The binder covered a helix on methylmalonyl-CoA epimerase from an Actinomycetota bacterium, along with the loop that follows it, part of the N-terminal tail and the edge of another helix.

Target sequence: MGNDTGPEWETLILGIDHVGIAVPDLDTGRNLFEGVLGLRQHHAETNETQGVSESMIAFPDQGAEIQLLAPLGPDTPIGKFLNTRGPGIQQLALRVSDVELVAAQIRAQGIRMLYDTARVGTAGSLVNFAHPADCGGVLIEFVQHG

Starting antibody Fv: VH: QVQLQQSRAELARPGASVKMSCKASGYTFKVFIIQWVKQRPGQALEWIGYIITTGVITKNNQKFKDKATLTADKSSSTAYMQLSSLTSDDSAVYYCARQENDNDYWGQGTTLTVSS VL: DIVLTQSPAILSVTPGDSVSLSCRASQSVGSFLHWYQQRSHESPRLLITYASTLQSGIPSRFSGNGSGTDFTLNINSVETEDFGMYFCQQTLNGNYTFGGGTKLEIK

Here is the predicted structure of the unmutated complex.
Amino acid sequence: MGNDTGPEWETLILGIDHVGIAVPDLDTGRNLFEGVLGLRQHHAETNETQGVSESMIAFPDQGAEIQLLAPLGPDTPIGKFLNTRGPGIQQLALRVSDVELVAAQIRAQGIRMLYDTARVGTAGSLVNFAHPADCGGVLIEFVQHG
Amino acid sequence: QVQLQQSRAELARPGASVKMSCKASGYTFKVFIIQWVKQRPGQALEWIGYIITTGVITKNNQKFKDKATLTADKSSSTAYMQLSSLTSDDSAVYYCARQENDNDYWGQGTTLTVSS
Amino acid sequence: DIVLTQSPAILSVTPGDSVSLSCRASQSVGSFLHWYQQRSHESPRLLITYASTLQSGIPSRFSGNGSGTDFTLNINSVETEDFGMYFCQQTLNGNYTFGGGTKLEIK
């Protein structure tokens, strides 16, 4: 119908990759998810440039994960989030088959992407983000695994 | 210094078809959106549609669904627009434009004259 | 389709005057509203994105404001190079439309 063409969204957005949760410190978040809920951290890293420590918590089905995000200081992105919004869900990450194609389609809908081209993320993944002002205040990440 | 170079002016008869090109040059991203815009003399800008060049994804203004067909050749970084069943109302300048987050690039326009 | 109504259609001013150009949408477009300038015999040029973000290389005498349905482009102290057409465009949901334009002309 008309000249609308291209791959269906079903082949581009594959699932939820992770939910990022801002916490005041990783121990507080891990006590909940590991101590109370019985889940397991399988990865942790610190990014001094972004001022964040993170803990990736896996589920038994090895699907979507919880990413805990603790700030290394108040002037960091996560520190600012905590100061204005408090602890809570900071981002939703969607796993995609082609991050550049998804970004172009999102831009065509009028939504800004944070980067012109994808950036390297965790474990060599490729990532980009939709601007939260254009997404109802939600930071949506698109992640392509190799 | 991205540039969009559009094809030469066209003269056509009613009922014919024409195909215009828009070639990107300079430092370019592999994935980009080219929109096409019509402007008759003294008139407003009118959006025709866009194409996303890497996936050949297109969307047309409903008004132009049977008039304009958008295609692209990824290897040459060139977008095309074919206008069919030409009438005098199709006489206009046609622009291609590439839009990015912070940058705006327009071709110089292609003038189409449809006359008997 | 979302209709953008620009007013006035023609605005006659003397260089040095300050002006405001209006763009009204038939339904909310949030902040997905952009402004273009087109001088005689030239391609359009993007001035403002997302209602209020000034593009690189555009003089600071241009500014934009508004959200939802009512948007304004402001030009402080019009210069001779500013005369020409001004169009608003909305990009909500990938169905782009342009307004009818405002002609800024010398008095």

All structures and binding effects here were computed from a model's assessment of the interface, and none was measured. Residues are numbered sequentially along each chain, without an antibody numbering scheme.

## Trial 1: VH 54

VH T54S was predicted to leave binding about the same. The CDR-H2 threonine had no stable contact, and serine only grazed target L101, suggesting that the lost methyl group mattered little. The starting design remained the current lead.

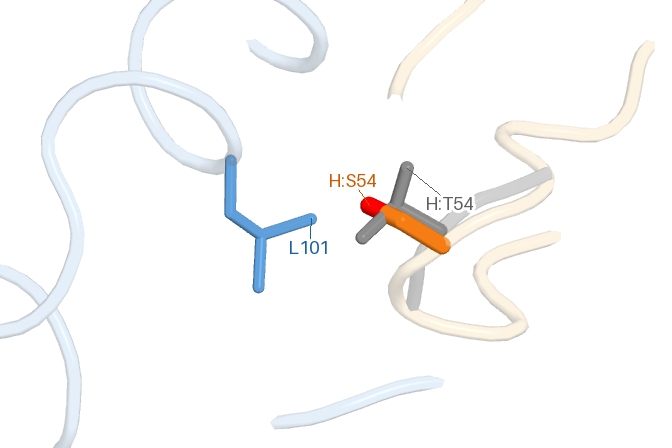
VH T54S near target L101, with the old side chain gray, the new one orange and the target blue. The close-ups each come from a single predicted structure, whose polar contacts are dashed; only those that persist from model to model count as bonds in the text.

## Trial 2: CDR-H2 and CDR-L3

With VH V56L/I57N/K59Y and VL T91E, predicted affinity fell sharply. VH I57 had rested against target P7, L101 and Q105, and VH K59 against target D4. Polar asparagine may have suited the largely nonpolar patch poorly, but the variant could not be placed reliably, and no edit can be singled out.

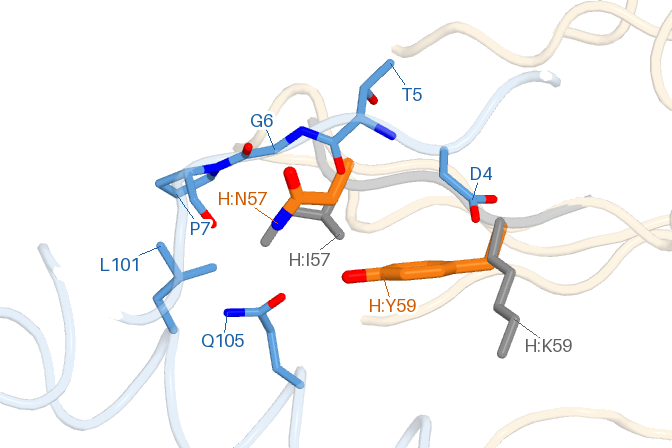
VH I57N/K59Y laid onto the earlier pose, with target D4 to P7, L101 and Q105.

## Trial 3: VH 52

VH I52M was predicted to impair binding severely. The CDR-H2 isoleucine had lain against A104 and Q105 of the target helix, whereas the variant had no dependable binding position. Methionine is also hydrophobic, so its longer, unbranched shape was the likely problem.

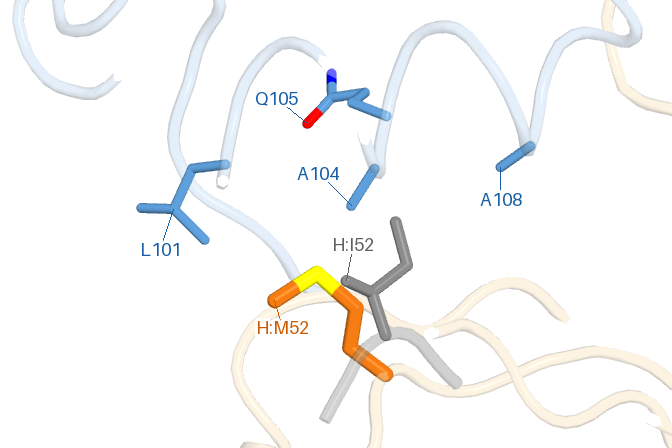
VH I52M with target L101, A104, Q105 and A108.

## Trial 4: VL 50

VL Y50L brought a large drop in predicted affinity. This CDR-L2 tyrosine had hydrogen-bonded to the backbone of target G110 and leaned on target R112. Leucine offers neither a hydroxyl nor a flat ring, which may explain why no convincing complex emerged.

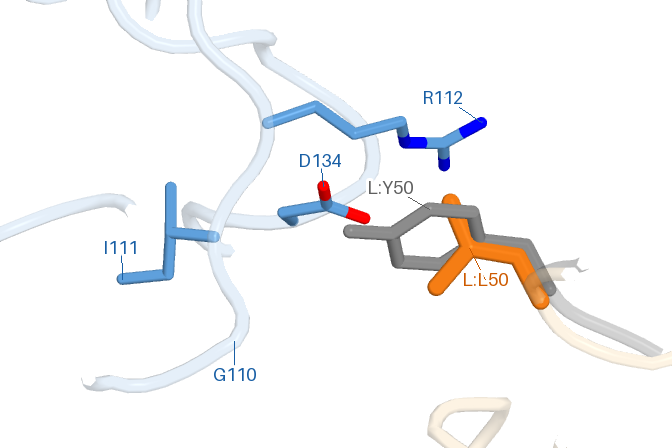
VL Y50L laid onto the earlier pose, with target G110, I111, R112 and D134.

## Trial 5: VL 50 again

VL Y50V was also predicted to impair binding greatly, and left the Fv's placement uncertain. Valine cannot replace the hydrogen bond to target G110 and has less reach toward target R112. Hydrophobicity alone appeared insufficient here.

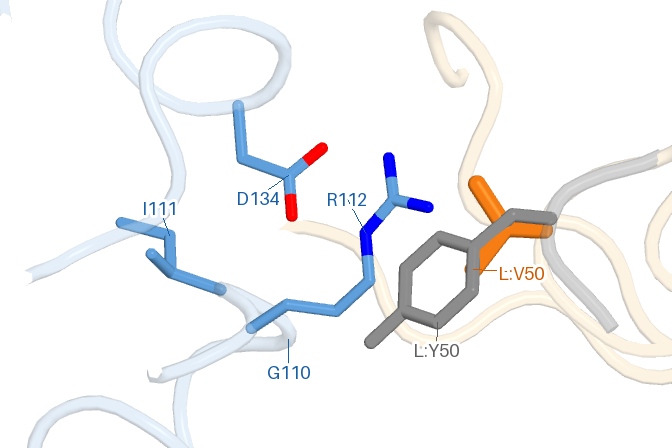
VL Y50V laid onto the earlier pose, with target G110, I111, R112 and D134.

## Trial 6: All three VH loops

After VH F29G/I33R/Y50N/N101L, predicted affinity fell steeply, and no reliable pose was found. VH I33 had touched target R107 and A108, VH Y50 had hydrogen-bonded to target Q109, and VH N101 to the backbone of target M113. Lost hydrogen bonds and a new positive charge near target R107 were plausible causes, but could not be separated.

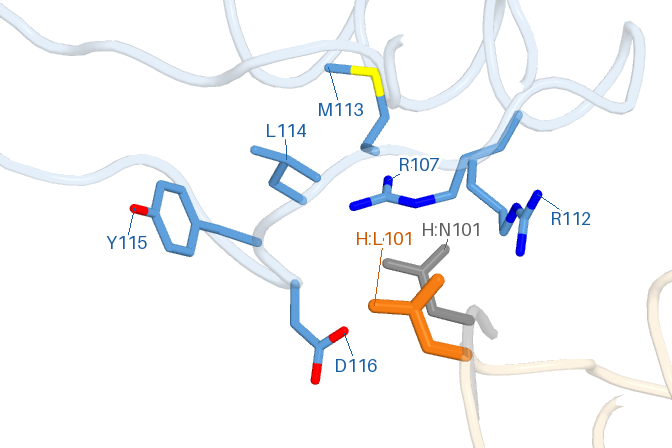
VH N101L laid onto the earlier pose, with target R107 and R112 to D116.

## Trial 7: VH 33

VH I33L made little difference to predicted affinity and was not kept. Leucine in this CDR-H1 position retained the contact with target A108 but lost that with R107, suggesting some freedom in the shape of the nonpolar side chain.

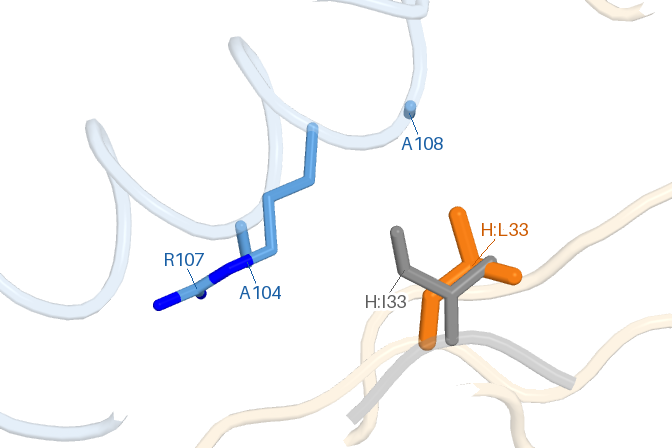
VH I33L with target A104, R107 and A108.

## Trial 8: Across the VH loops

VH I33V/V56D/N103R/D104A was predicted to improve binding and became the current lead. In CDR-H3, VH R103 formed a salt bridge with target D116, where the shorter, neutral asparagine had made no lasting contact. VH V33 sat against target A104 and A108 instead of R107 and A108. VH D56 kept a backbone hydrogen bond to target T5 and added one to G6, while VH 104 had no consistent contact before or after. The charge pair was an attractive explanation, but was never tested alone.

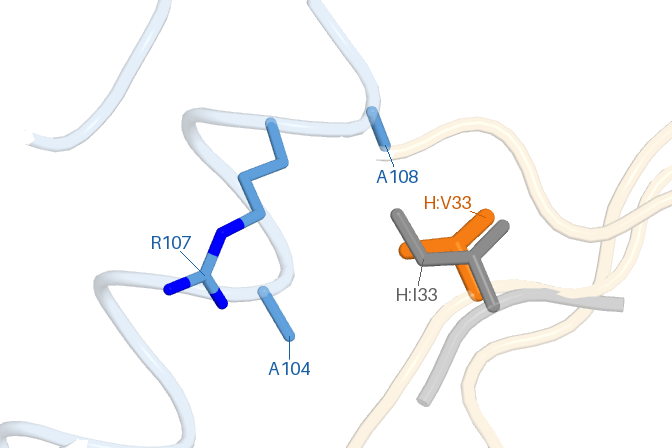
VH I33V with target A104, R107 and A108.

## Trial 9: Back to CDR-H2 and CDR-L3

VH I52Q/I57T/T58N with VL G94Q lowered predicted affinity. The Fv adopted a different pose, in which VH Q52 hydrogen-bonded to target N83, and the backbone at VL 94 paired with target L72 instead of Q109. The packing of VH I57 and the hydrogen bonds from VH T58 to target N3 and T5 vanished. Together, the more polar residues apparently failed to hold the original site.

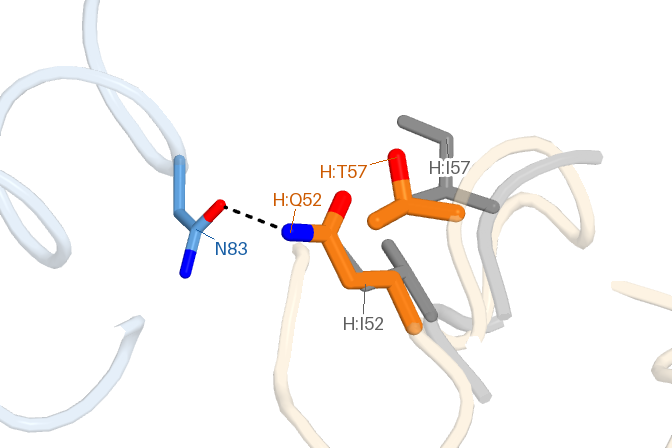
VH I52Q/I57T with target N83, the old binder laid onto the new pose.

## Trial 10: VH 56

With VH D56G, predicted affinity held roughly steady, and the current lead stood. Aspartate had bonded through its backbone to target T5 and G6, while glycine merely brushed T5. Neither those bonds nor the acidic side chain seemed essential.

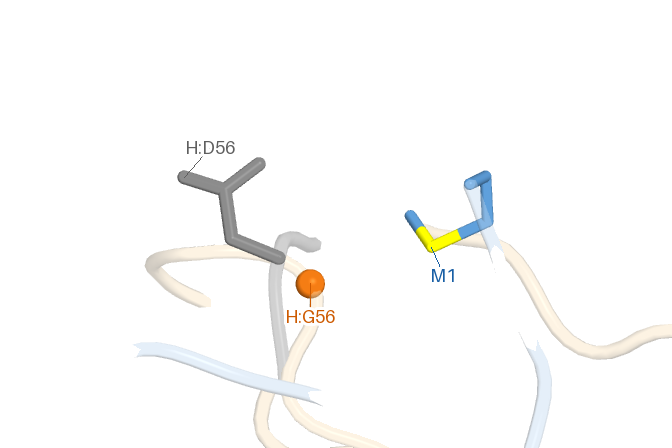
VH D56G with target M1.

## Trial 11: VL 55

VL Q55H raised predicted affinity and was carried into the current lead. Neither residue at this CDR-L2 position made a steady contact with the target. Elsewhere, VH E100 gained packing against target R107, so the effect may have been indirect, but the contacts did not reveal how.

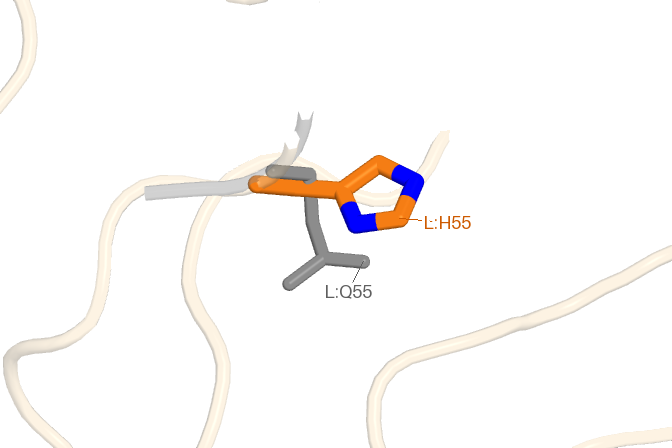
VL Q55H, with no target residue close enough to draw.

## Trial 12: CDR-H1, CDR-H3 and CDR-L1

VH F29S/D102G/A104R with VL F32K was predicted to impair binding heavily. In the current lead, VH F29 lay against target R107 and D116, whereas serine only skimmed target E100 and T117. VL F32 had covered target G110, I111 and D134, of which lysine kept just G110. Neither edited CDR-H3 position engaged the target.

VH V31, E100 and N101 also lost packing, and VH E100 came near the like-charged target D116. New hydrogen bonds to target R107 evidently did not compensate. Losing the broad aromatic surfaces probably contributed, although neither change was isolated.

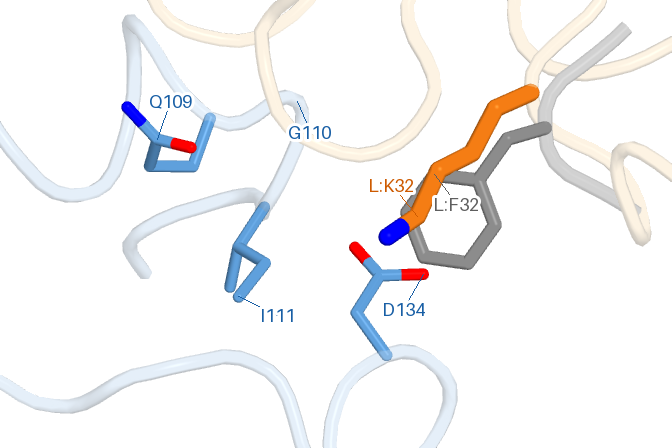
VL F32K with target Q109, G110, I111 and D134.

## Trial 13: VH 52 revisited

VH I52V left predicted affinity essentially unchanged and was not adopted. Isoleucine's packing against target A104 and Q105 gave way to light contact with those residues and target L101. A shorter side chain seemed acceptable when it stayed branched and nonpolar.

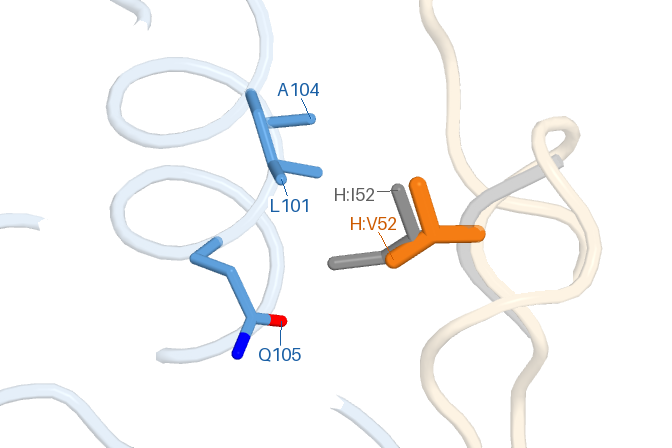
VH I52V with target L101, A104 and Q105.

## Trial 14: Threonine at VH 52

For VH I52T, predicted affinity fell. Threonine lost the contacts with target A104 and Q105, and VH I57 no longer met target G6. Threonine resembles the tolerated valine with a hydroxyl in place of a methyl group, so polarity was a likelier cause than size.

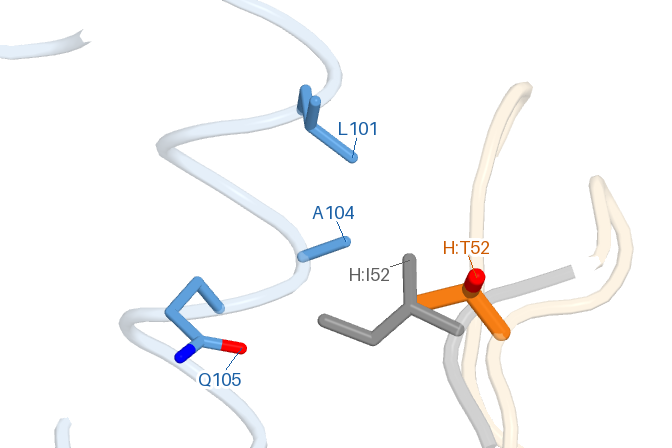
VH I52T with target L101, A104 and Q105.

## Trial 15: Loops of both chains

VH I57S/N101Q with VL Y50W/G94I sent predicted affinity far below that of the current lead, with no trustworthy pose. Serine removed most of the side chain that had spanned the target's tail and helix. Glutamine and tryptophan can both donate hydrogen bonds, but their altered reach may have missed the backbones of target M113 and G110, respectively. The individual effects remained unresolved.

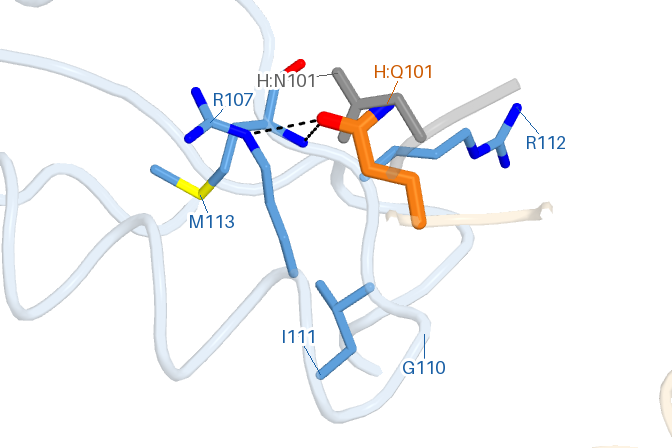
VH N101Q with target R107 and G110 to M113.

## The final design

The best design came from trial 11 and carried VH I33V/V56D/N103R/D104A with VL Q55H. Its predicted binding was far better than that of the starting Fv, and its interface was modelled with moderate confidence.

Final sequence: VH: QVQLQQSRAELARPGASVKMSCKASGYTFKVFVIQWVKQRPGQALEWIGYIITTGDITKNNQKFKDKATLTADKSSSTAYMQLSSLTSDDSAVYYCARQENDRAYWGQGTTLTVSS VL: DIVLTQSPAILSVTPGDSVSLSCRASQSVGSFLHWYQQRSHESPRLLITYASTLHSGIPSRFSGNGSGTDFTLNINSVETEDFGMYFCQQTLNGNYTFGGGTKLEIK

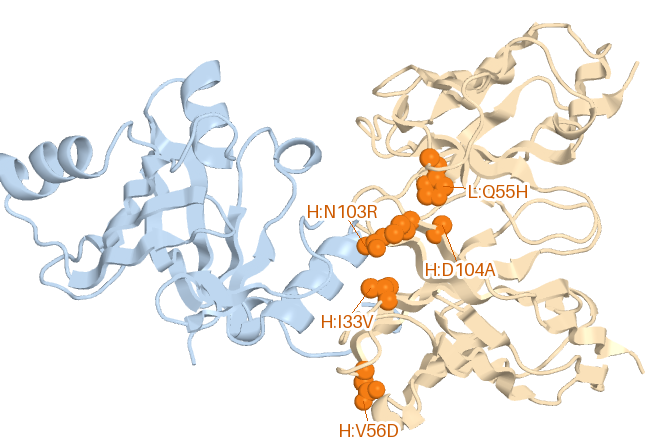
The final complex, with the target pale blue, the binder pale orange and side chains changed from the start as orange spheres.

## What this target wants

Against the target helix, the predictions favored compact nonpolar side chains: isoleucine or valine at VH 52, an aliphatic residue at VH 33, and isoleucine at VH 57, which also reached the tail. Over the following loop they favored tyrosine at VL 50, with its ring against target R112 and a hydrogen bond to target G110. Histidine at VL 55 was preferred for reasons that stayed unclear.

Contacts and combined edits gave less direct support for arginine at VH 103 opposite target D116, phenylalanines at VH 29 and VL 32, and the hydrogen bonds of VH Y50, T58 and N101. The case for VH I57 was similarly indirect. VH 54 and 56 tolerated smaller residues.

The predictions argued against methionine or threonine at VH 52, leucine or valine at VL 50, and combinations that traded interface packing residues for polar or charged ones.